The target is a Mut7-C RNAse domain-containing protein from the bacterial candidate phyla.

Target sequence: MSCDLPKFIVDFMLGKLARNLRLLGLDTVYVRHLNRKDILTRSLEEERILLTRSHNFPKRSNIYVIETDNPLEQTKEVVKVFKLSPNPFTRCAVCNLSIEKVNKEDVKEKVPPFVFKTQNEFARCAGCGRIYWKGTHYENIRKMIGEIMGG

Starting minibinder sequence: HKTLVERSEEAYARLPKVNGGDRRRIARKRRILRRLKREYLRMKKRGELSDDDVEYLSILLGVAKRRIKRLSQ

Structure prediction before any mutation:
């Protein structure tokens, strides 16, 4: 029996937190235009922990009020509180969908030629089609993730 | 000792998430949810629930009813 990672939904004020959680591989819904009832409904229907900065929600175990202001510190707070063991680089930060390895030959004309020539591992988001590889942006994000996890 | 909120959360947590359950077991869970809904309405009418509890229970019991309906087909 594997432990399922928690799923999250965030309110409109926490978009950068949502991006960071997705980079950690955590399923995180962010929708700017949901009202209070719809956010609570979706939290309960999809069994998502609601992350918010508002004290106007009911105090329930599925609702957590973020105490820190900075997105990096907010991410550290969530990881600590929920004792997360994330799986970085498995989820698209934009679409919240899984990214999957793809054959190098399938991306030949979809990335810059020097990237194709110098990189061997590629992945793609099924939703937006964004192609990922282990370049400079990957290394910068990896360093940020190390800081979040305490390293 | 458990509050109506706590009992409703437990009843919801025990619902199957997907089709394929025993029809008698689903019917029993539906009866439990109907009883909780009646208690909610009674307590709401008597002013025995906070505004926060009224909002939360109306949403939770609605979500639970929709899941039960989907499972019952």

All structures and effects described here come from computation, not from experiment.

## Round 1: K17R and Y56I

Lys17, in binder helix 1, forms a salt bridge with target Glu47. Tyr56, in helix 3, lies against target Leu44 and Arg60 and hydrogen-bonds to Asn62. Are K17R and Y56I together predicted to favour binding or disfavour it?

Result: They disfavour it, so the starting design remains the parent sequence. Arg17 keeps the salt bridge, while Ile56 reaches only Arg60. The shorter side chain at 56 may be responsible, but neither mutation is tested alone.

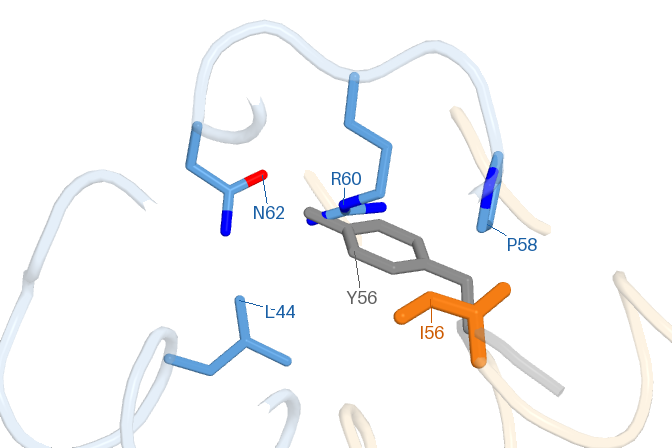
Y56I beside target Leu44, Pro58, Arg60 and Asn62, with the old side chain gray, the new one orange and target residues blue. These views use one predicted model apiece and draw its polar contacts as dashes; some don't hold up in repeat predictions, and the text doesn't count them.

## Round 2: E55R

Glu55, in binder helix 3, rests against target Arg36 and pairs with its charge. Would E55R be expected to mature affinity?

Result: No, predicted affinity erodes. Arg55 puts a positive charge beside Arg36, probably turning attraction into repulsion. Binder Tyr56 also loses its hydrogen bond to target Asn62.

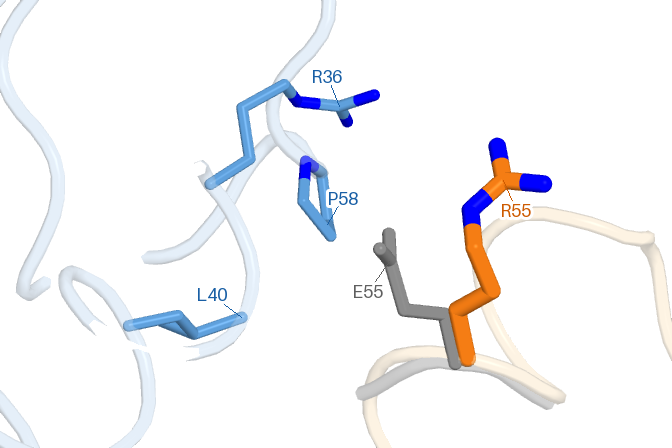
E55R with target Arg36, Leu40 and Pro58.

## Round 3: L60M

Binder Leu60, in helix 3, makes a hydrophobic contact with target Leu44. Is the prediction for L60M gain, loss or no change?

Result: No real change, and Leu60 stays. Methionine, similarly sized and nonpolar, still meets Leu44. Elsewhere, binder Glu9 gains hydrogen bonds to target Ser61 while binder Val5 leaves target Arg60.

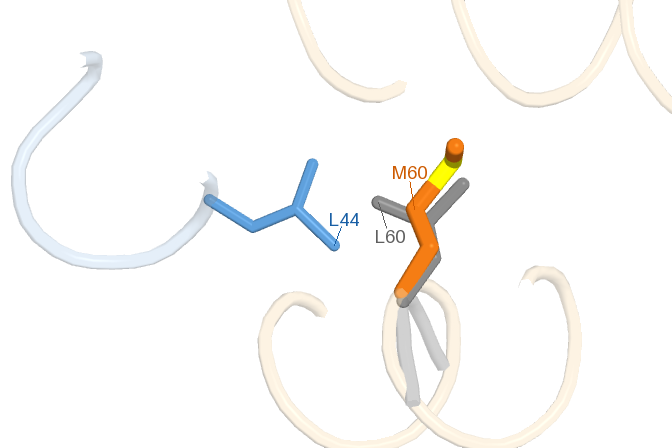
L60M with target Leu44.

## Round 4: Y56D

Binder Tyr56 spans target Leu44, Arg60 and Asn62. A quick check on Y56D: computed gain, loss, or wash?

Result: A wash, and Tyr56 stays. Asp56 gives up those contacts, instead touching target Pro58 and forming a salt bridge with Arg36. Binder Asp53 loses its bridge to target Arg60. The new contacts may roughly offset the lost ones.

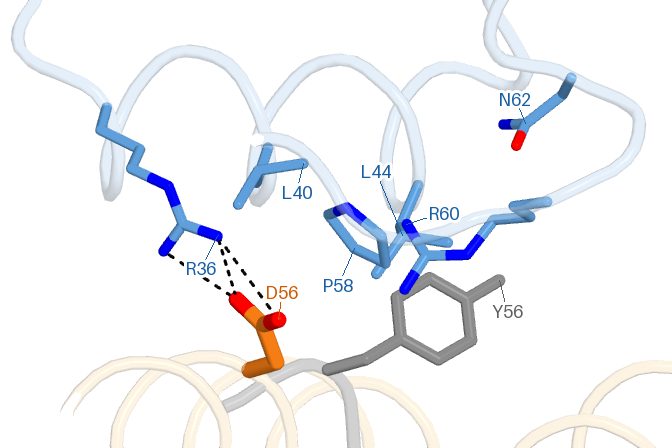
Y56D with target Arg36, Leu40, Leu44, Pro58, Arg60 and Asn62.

## Round 5: L60F and R66T

In binder helix 3, Leu60 touches target Leu44 and Arg66 forms a salt bridge with target Glu45. Do L60F and R66T make the modelled binder stick better?

Result: No, predicted binding is worse. Phe60 still meets Leu44, but the short, neutral Thr66 finds no lasting partner. The missing bridge is a plausible cause, although the bulkier ring could also contribute.

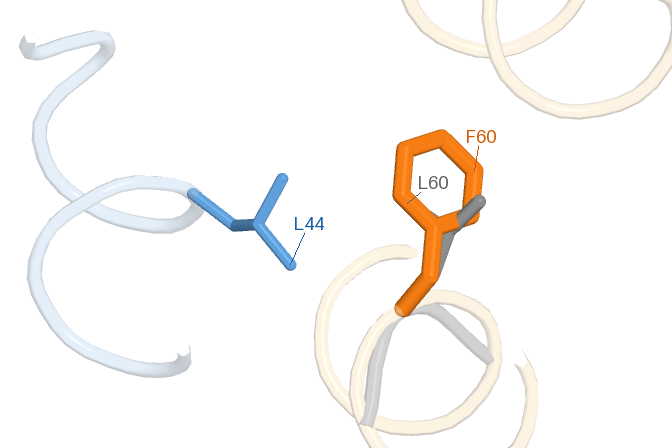
L60F with target Leu44.

## Round 6: L60E

Binder Leu60 presents a nonpolar surface to target Leu44. Is L60E predicted to favour binding or disfavour it?

Result: It disfavours it. Glu60 leaves Leu44 for a salt bridge with target Arg60, and binder Tyr12 loses its hydrogen bond to the Leu44 backbone. Since methionine is tolerated, this position seems to need hydrophobic contact more than an extra charge pair.

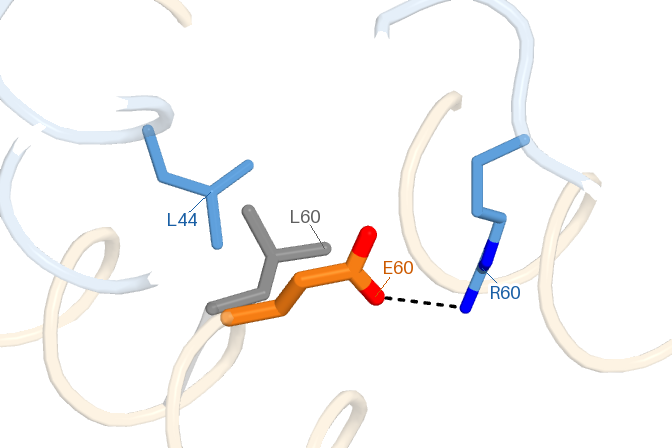
L60E with target Leu44 and Arg60.

## Round 7: E55D

Binder Glu55 both lies along target Arg36 and forms a salt bridge with it. Would E55D count as affinity-maturing in the model?

Result: No, it erodes predicted affinity. Asp55 keeps the bridge but, being one carbon shorter, no longer rests against the arginine. Together with E55R, this suggests that both charge and reach matter.

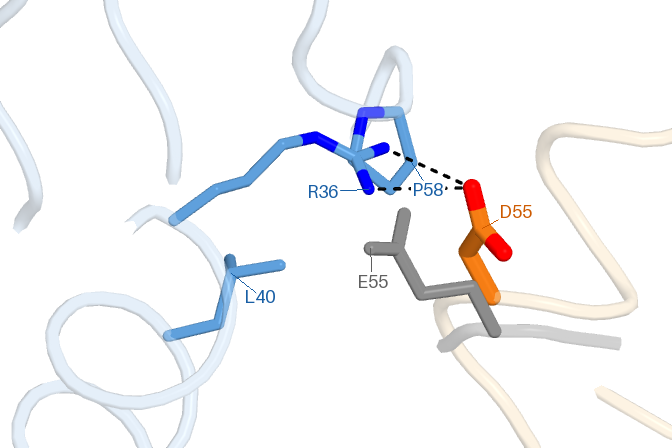
E55D with target Arg36, Leu40 and Pro58.

## Round 8: I59N

Ile59, in binder helix 3, sits against Lys37, Leu40 and Thr41 on a target helix. Should we expect gain, loss or no change from I59N?

Result: A large predicted loss. The binder can no longer be placed reliably, so its new contacts are unknown. A polar amide is probably a poor substitute for isoleucine against this largely nonpolar surface.

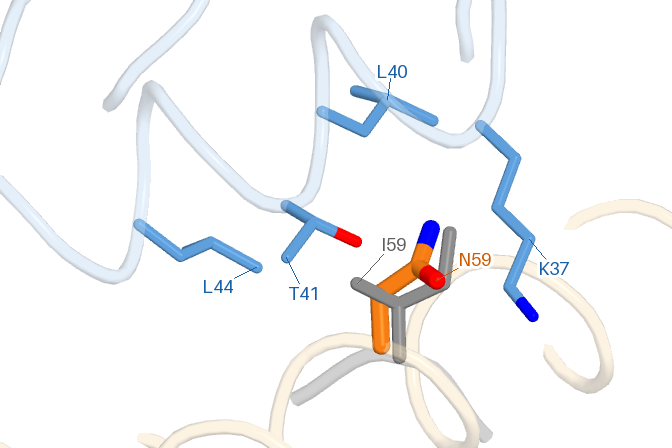
I59N with target Lys37, Leu40, Thr41 and Leu44.

## Round 9: Y12H and Y56F

Tyr12, in binder helix 1, touches target Leu44 and hydrogen-bonds to its backbone. Binder Tyr56 contacts target Leu44, Arg60 and Asn62. A quick check on Y12H with Y56F: computed gain, loss, or wash?

Result: Gain, and both mutations enter the parent sequence. His12 keeps the backbone hydrogen bond. Phe56 stays against Leu44 and Arg60, without the hydroxyl that bonded to Asn62. Binder Glu9 now hydrogen-bonds to target Ser61. The smaller rings may let the surfaces settle together better, but neither mutation can be credited alone.

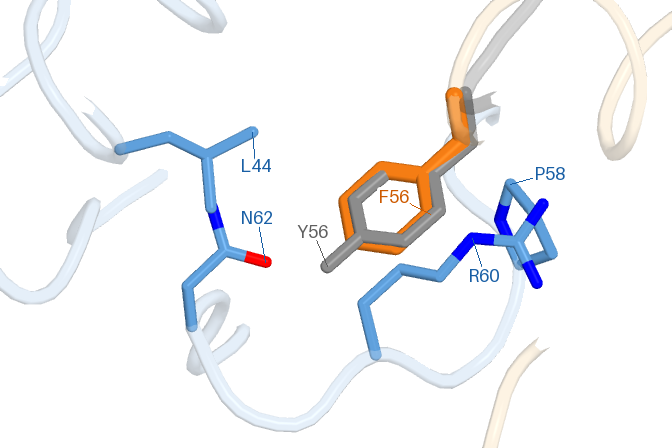
Y56F with target Leu44, Pro58, Arg60 and Asn62.

## Round 10: H12R and K17E

Binder His12 bonds to the backbone of target Leu44, and binder Lys17 pairs with target Glu47. Do H12R and K17E make the modelled binder stick better?

Result: No, predicted binding is much worse. Arg12 preserves the hydrogen bond, while Glu17 brings a negative charge near Glu47. Repulsion is a likely contributor, though a cost from Arg12 cannot be excluded.

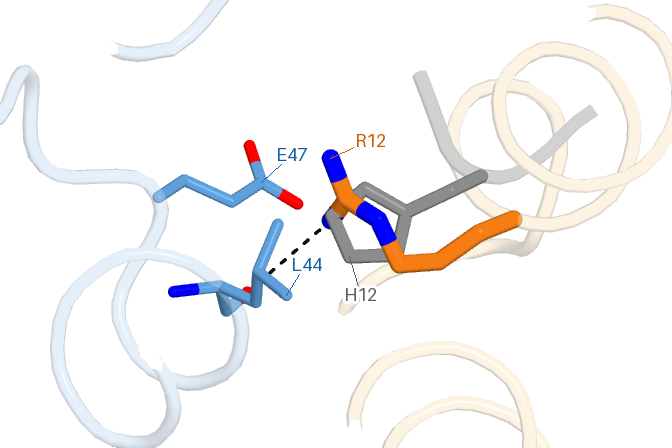
H12R with target Leu44 and Glu47.

## Round 11: V63L

Val63, in binder helix 3, nestles against target Leu44 and Glu45. Is V63L predicted to favour binding or disfavour it?

Result: It strongly disfavours it. Leu63 touches the same residues, but binder His12 loses its hydrogen bond to the Leu44 backbone. The extra bulk may hold the surfaces apart at a tight spot.

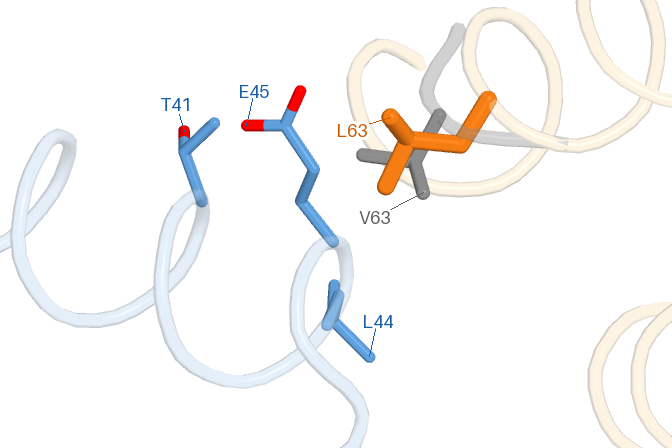
V63L with target Thr41, Leu44 and Glu45.

## Round 12: E9D

Glu9, in binder helix 1, touches Ser61 in a target loop and hydrogen-bonds to its side chain and backbone. Would E9D be expected to mature affinity?

Result: No, predicted affinity erodes sharply. Asp9 leaves Ser61 and pairs with target Arg60, which loses its bonds to binder Asp52 and Asp53. The shorter acid may be drawing that arginine away from better partners.

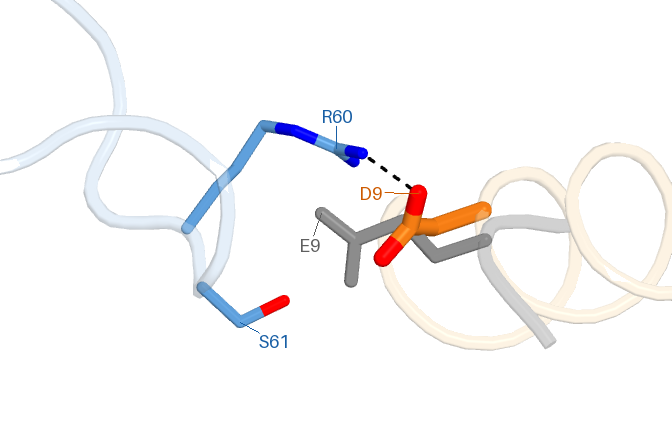
E9D with target Arg60 and Ser61.

## Round 13: K17Y

Binder Lys17 lies against Glu47, in a target loop, and complements its charge. Is the prediction for K17Y gain, loss or no change?

Result: Loss. Tyr17 touches Glu47 and hydrogen-bonds to it, but the salt bridge is gone, and binder Ile59 slips off target Leu44. A neutral ring may suit this acidic neighbourhood less well than a positive charge.

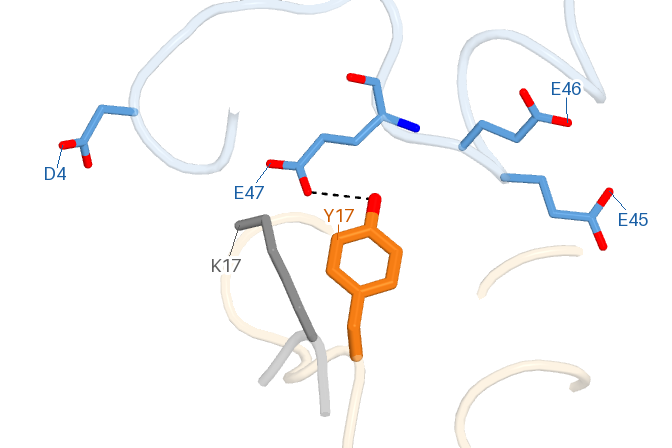
K17Y with target Asp4, Glu45, Glu46 and Glu47.

## Round 14: E9L

Binder Glu9 supplies the hydrogen bonds to target Ser61. A quick check on E9L: computed gain, loss, or wash?

Result: A wash, and Glu9 stays. Leu9 only grazes target Leu44, Ser61 and Asn62, while binder Phe56 gains contact with Asn62. The Ser61 bonds therefore seem dispensable, which points to the disturbance around target Arg60 as the likelier problem with E9D.

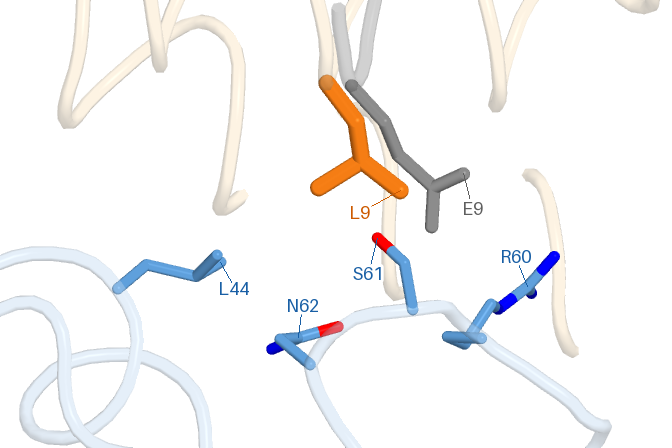
E9L with target Leu44, Arg60, Ser61 and Asn62.

## Round 15: F56L

The ring of binder Phe56 reaches both target Leu44 and Arg60. Does F56L make the modelled binder stick better?

Result: No, predicted binding is much worse. Leu56 keeps Arg60 but trades Leu44 for Pro58, and binder Glu9 swings from target Ser61 to Arg60. Leucine may fall short because it offers neither the ring's span nor the compensating salt bridge that Asp56 makes in round 4.

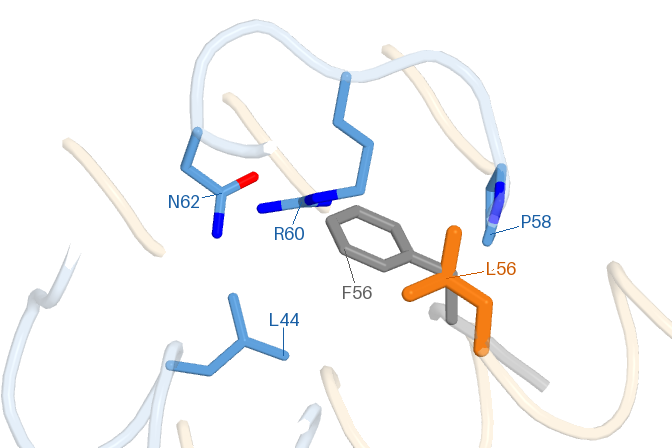
F56L with target Leu44, Pro58, Arg60 and Asn62.

## Round 16: D52N

Asp52, in binder helix 3, forms a salt bridge with target Arg36, touches Pro58 and hydrogen-bonds through its backbone to Arg60. Is D52N predicted to favour binding or disfavour it?

Result: Neither, it seems, and Asp52 stays. Asn52 hydrogen-bonds to Arg36 and still touches Pro58. A neutral polar group may suffice because binder Glu55 already offers Arg36 a negative charge.

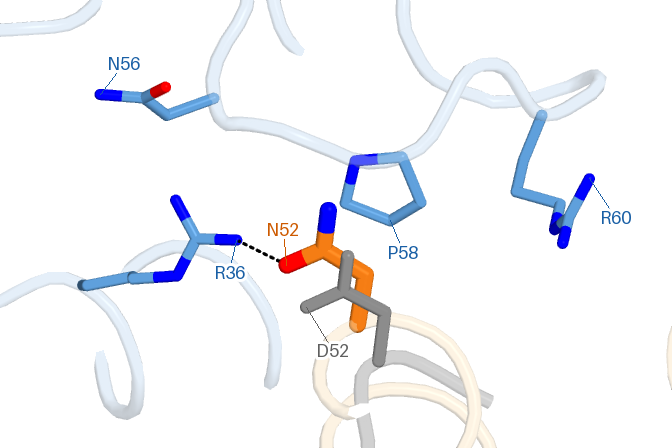
D52N with target Arg36, Asn56, Pro58 and Arg60.

## Round 17: F56W and L61F

Binder Phe56 rests against target Leu44 and Arg60, while Leu61, in the same helix, has no consistent target partner. Would F56W with L61F count as affinity-maturing in the model?

Result: No, the pair erodes predicted affinity. Trp56 additionally reaches target Leu40 and Asn62, and Phe61 stays out of the interface. Binder His12 loses its hydrogen bond to target Leu44, and binder Ile59 its contact there. Tryptophan may crowd the site, or Phe61 may disturb the binder's own fold.

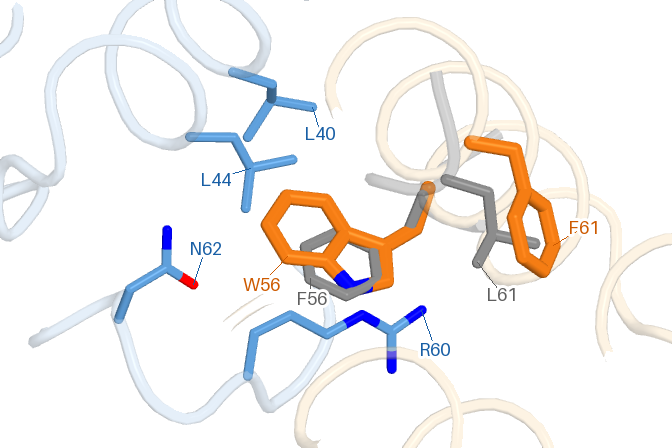
F56W and L61F with target Leu40, Leu44, Arg60 and Asn62.

## Round 18: P16M

Pro16, in binder helix 1, makes no persistent contact with the target. Should we expect gain, loss or no change from P16M?

Result: A predicted gain, and Met16 is kept. It lies against target Glu47, while binder Lys17 loses its contact and salt bridge there and binder Ile59 leaves target Leu44. Methionine's reach may help, as may freeing the backbone from proline's constraint, but the contacts alone do not explain the gain.

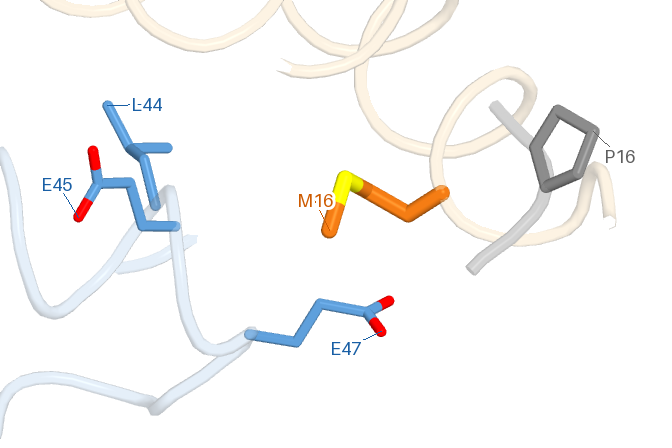
P16M with target Leu44, Glu45 and Glu47, the old binder overlaid on the new pose.

## What this target wants

The best design carries Y12H, P16M and Y56F. It is predicted to bind far better than the starting design, with a confidently modelled interface.

Final sequence: HKTLVERSEEAHARLMKVNGGDRRRIARKRRILRRLKREYLRMKKRGELSDDDVEFLSILLGVAKRRIKRLSQ

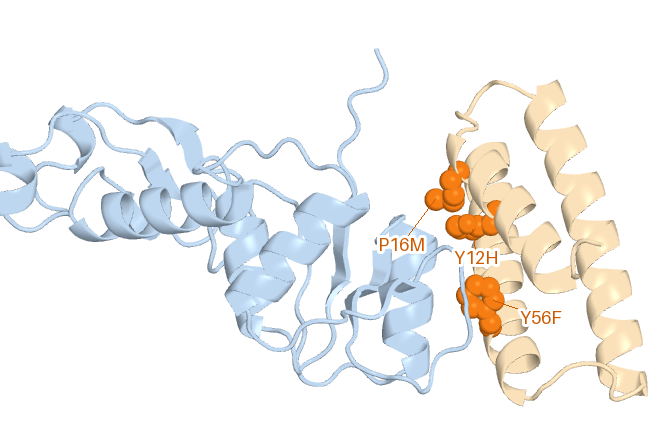
The whole final complex, with the target pale blue, the binder pale orange and side chains that differ from the start as orange spheres.

The predictions favour a closely fitted hydrophobic centre on the target helix bearing Leu40, Thr41 and Leu44. On the binder, that means isoleucine at 59, leucine or methionine at 60, a compact valine at 63, and phenylalanine at 56 reaching from target Leu44 to Arg60. Binder His12 adds a hydrogen bond to the Leu44 backbone, a bond that several poorer designs lose.

Around this centre, they favour complementary charges: binder Glu55 at target Arg36, binder Asp53 at target Arg60, and probably binder Arg66 at target Glu45. Near target Glu47, they favour methionine at binder position 16, and lysine over tyrosine at 17, although the final design does without that salt bridge. Binder position 52 tolerates asparagine, and position 9 tolerates leucine.

The predictions argue against like charges facing target Arg36 or, less certainly, Glu47. On the binder, they also disfavour polar replacements at 59 and 60, extra bulk at 63, leucine at 56, and shortening the glutamate at 9 or 55 to aspartate.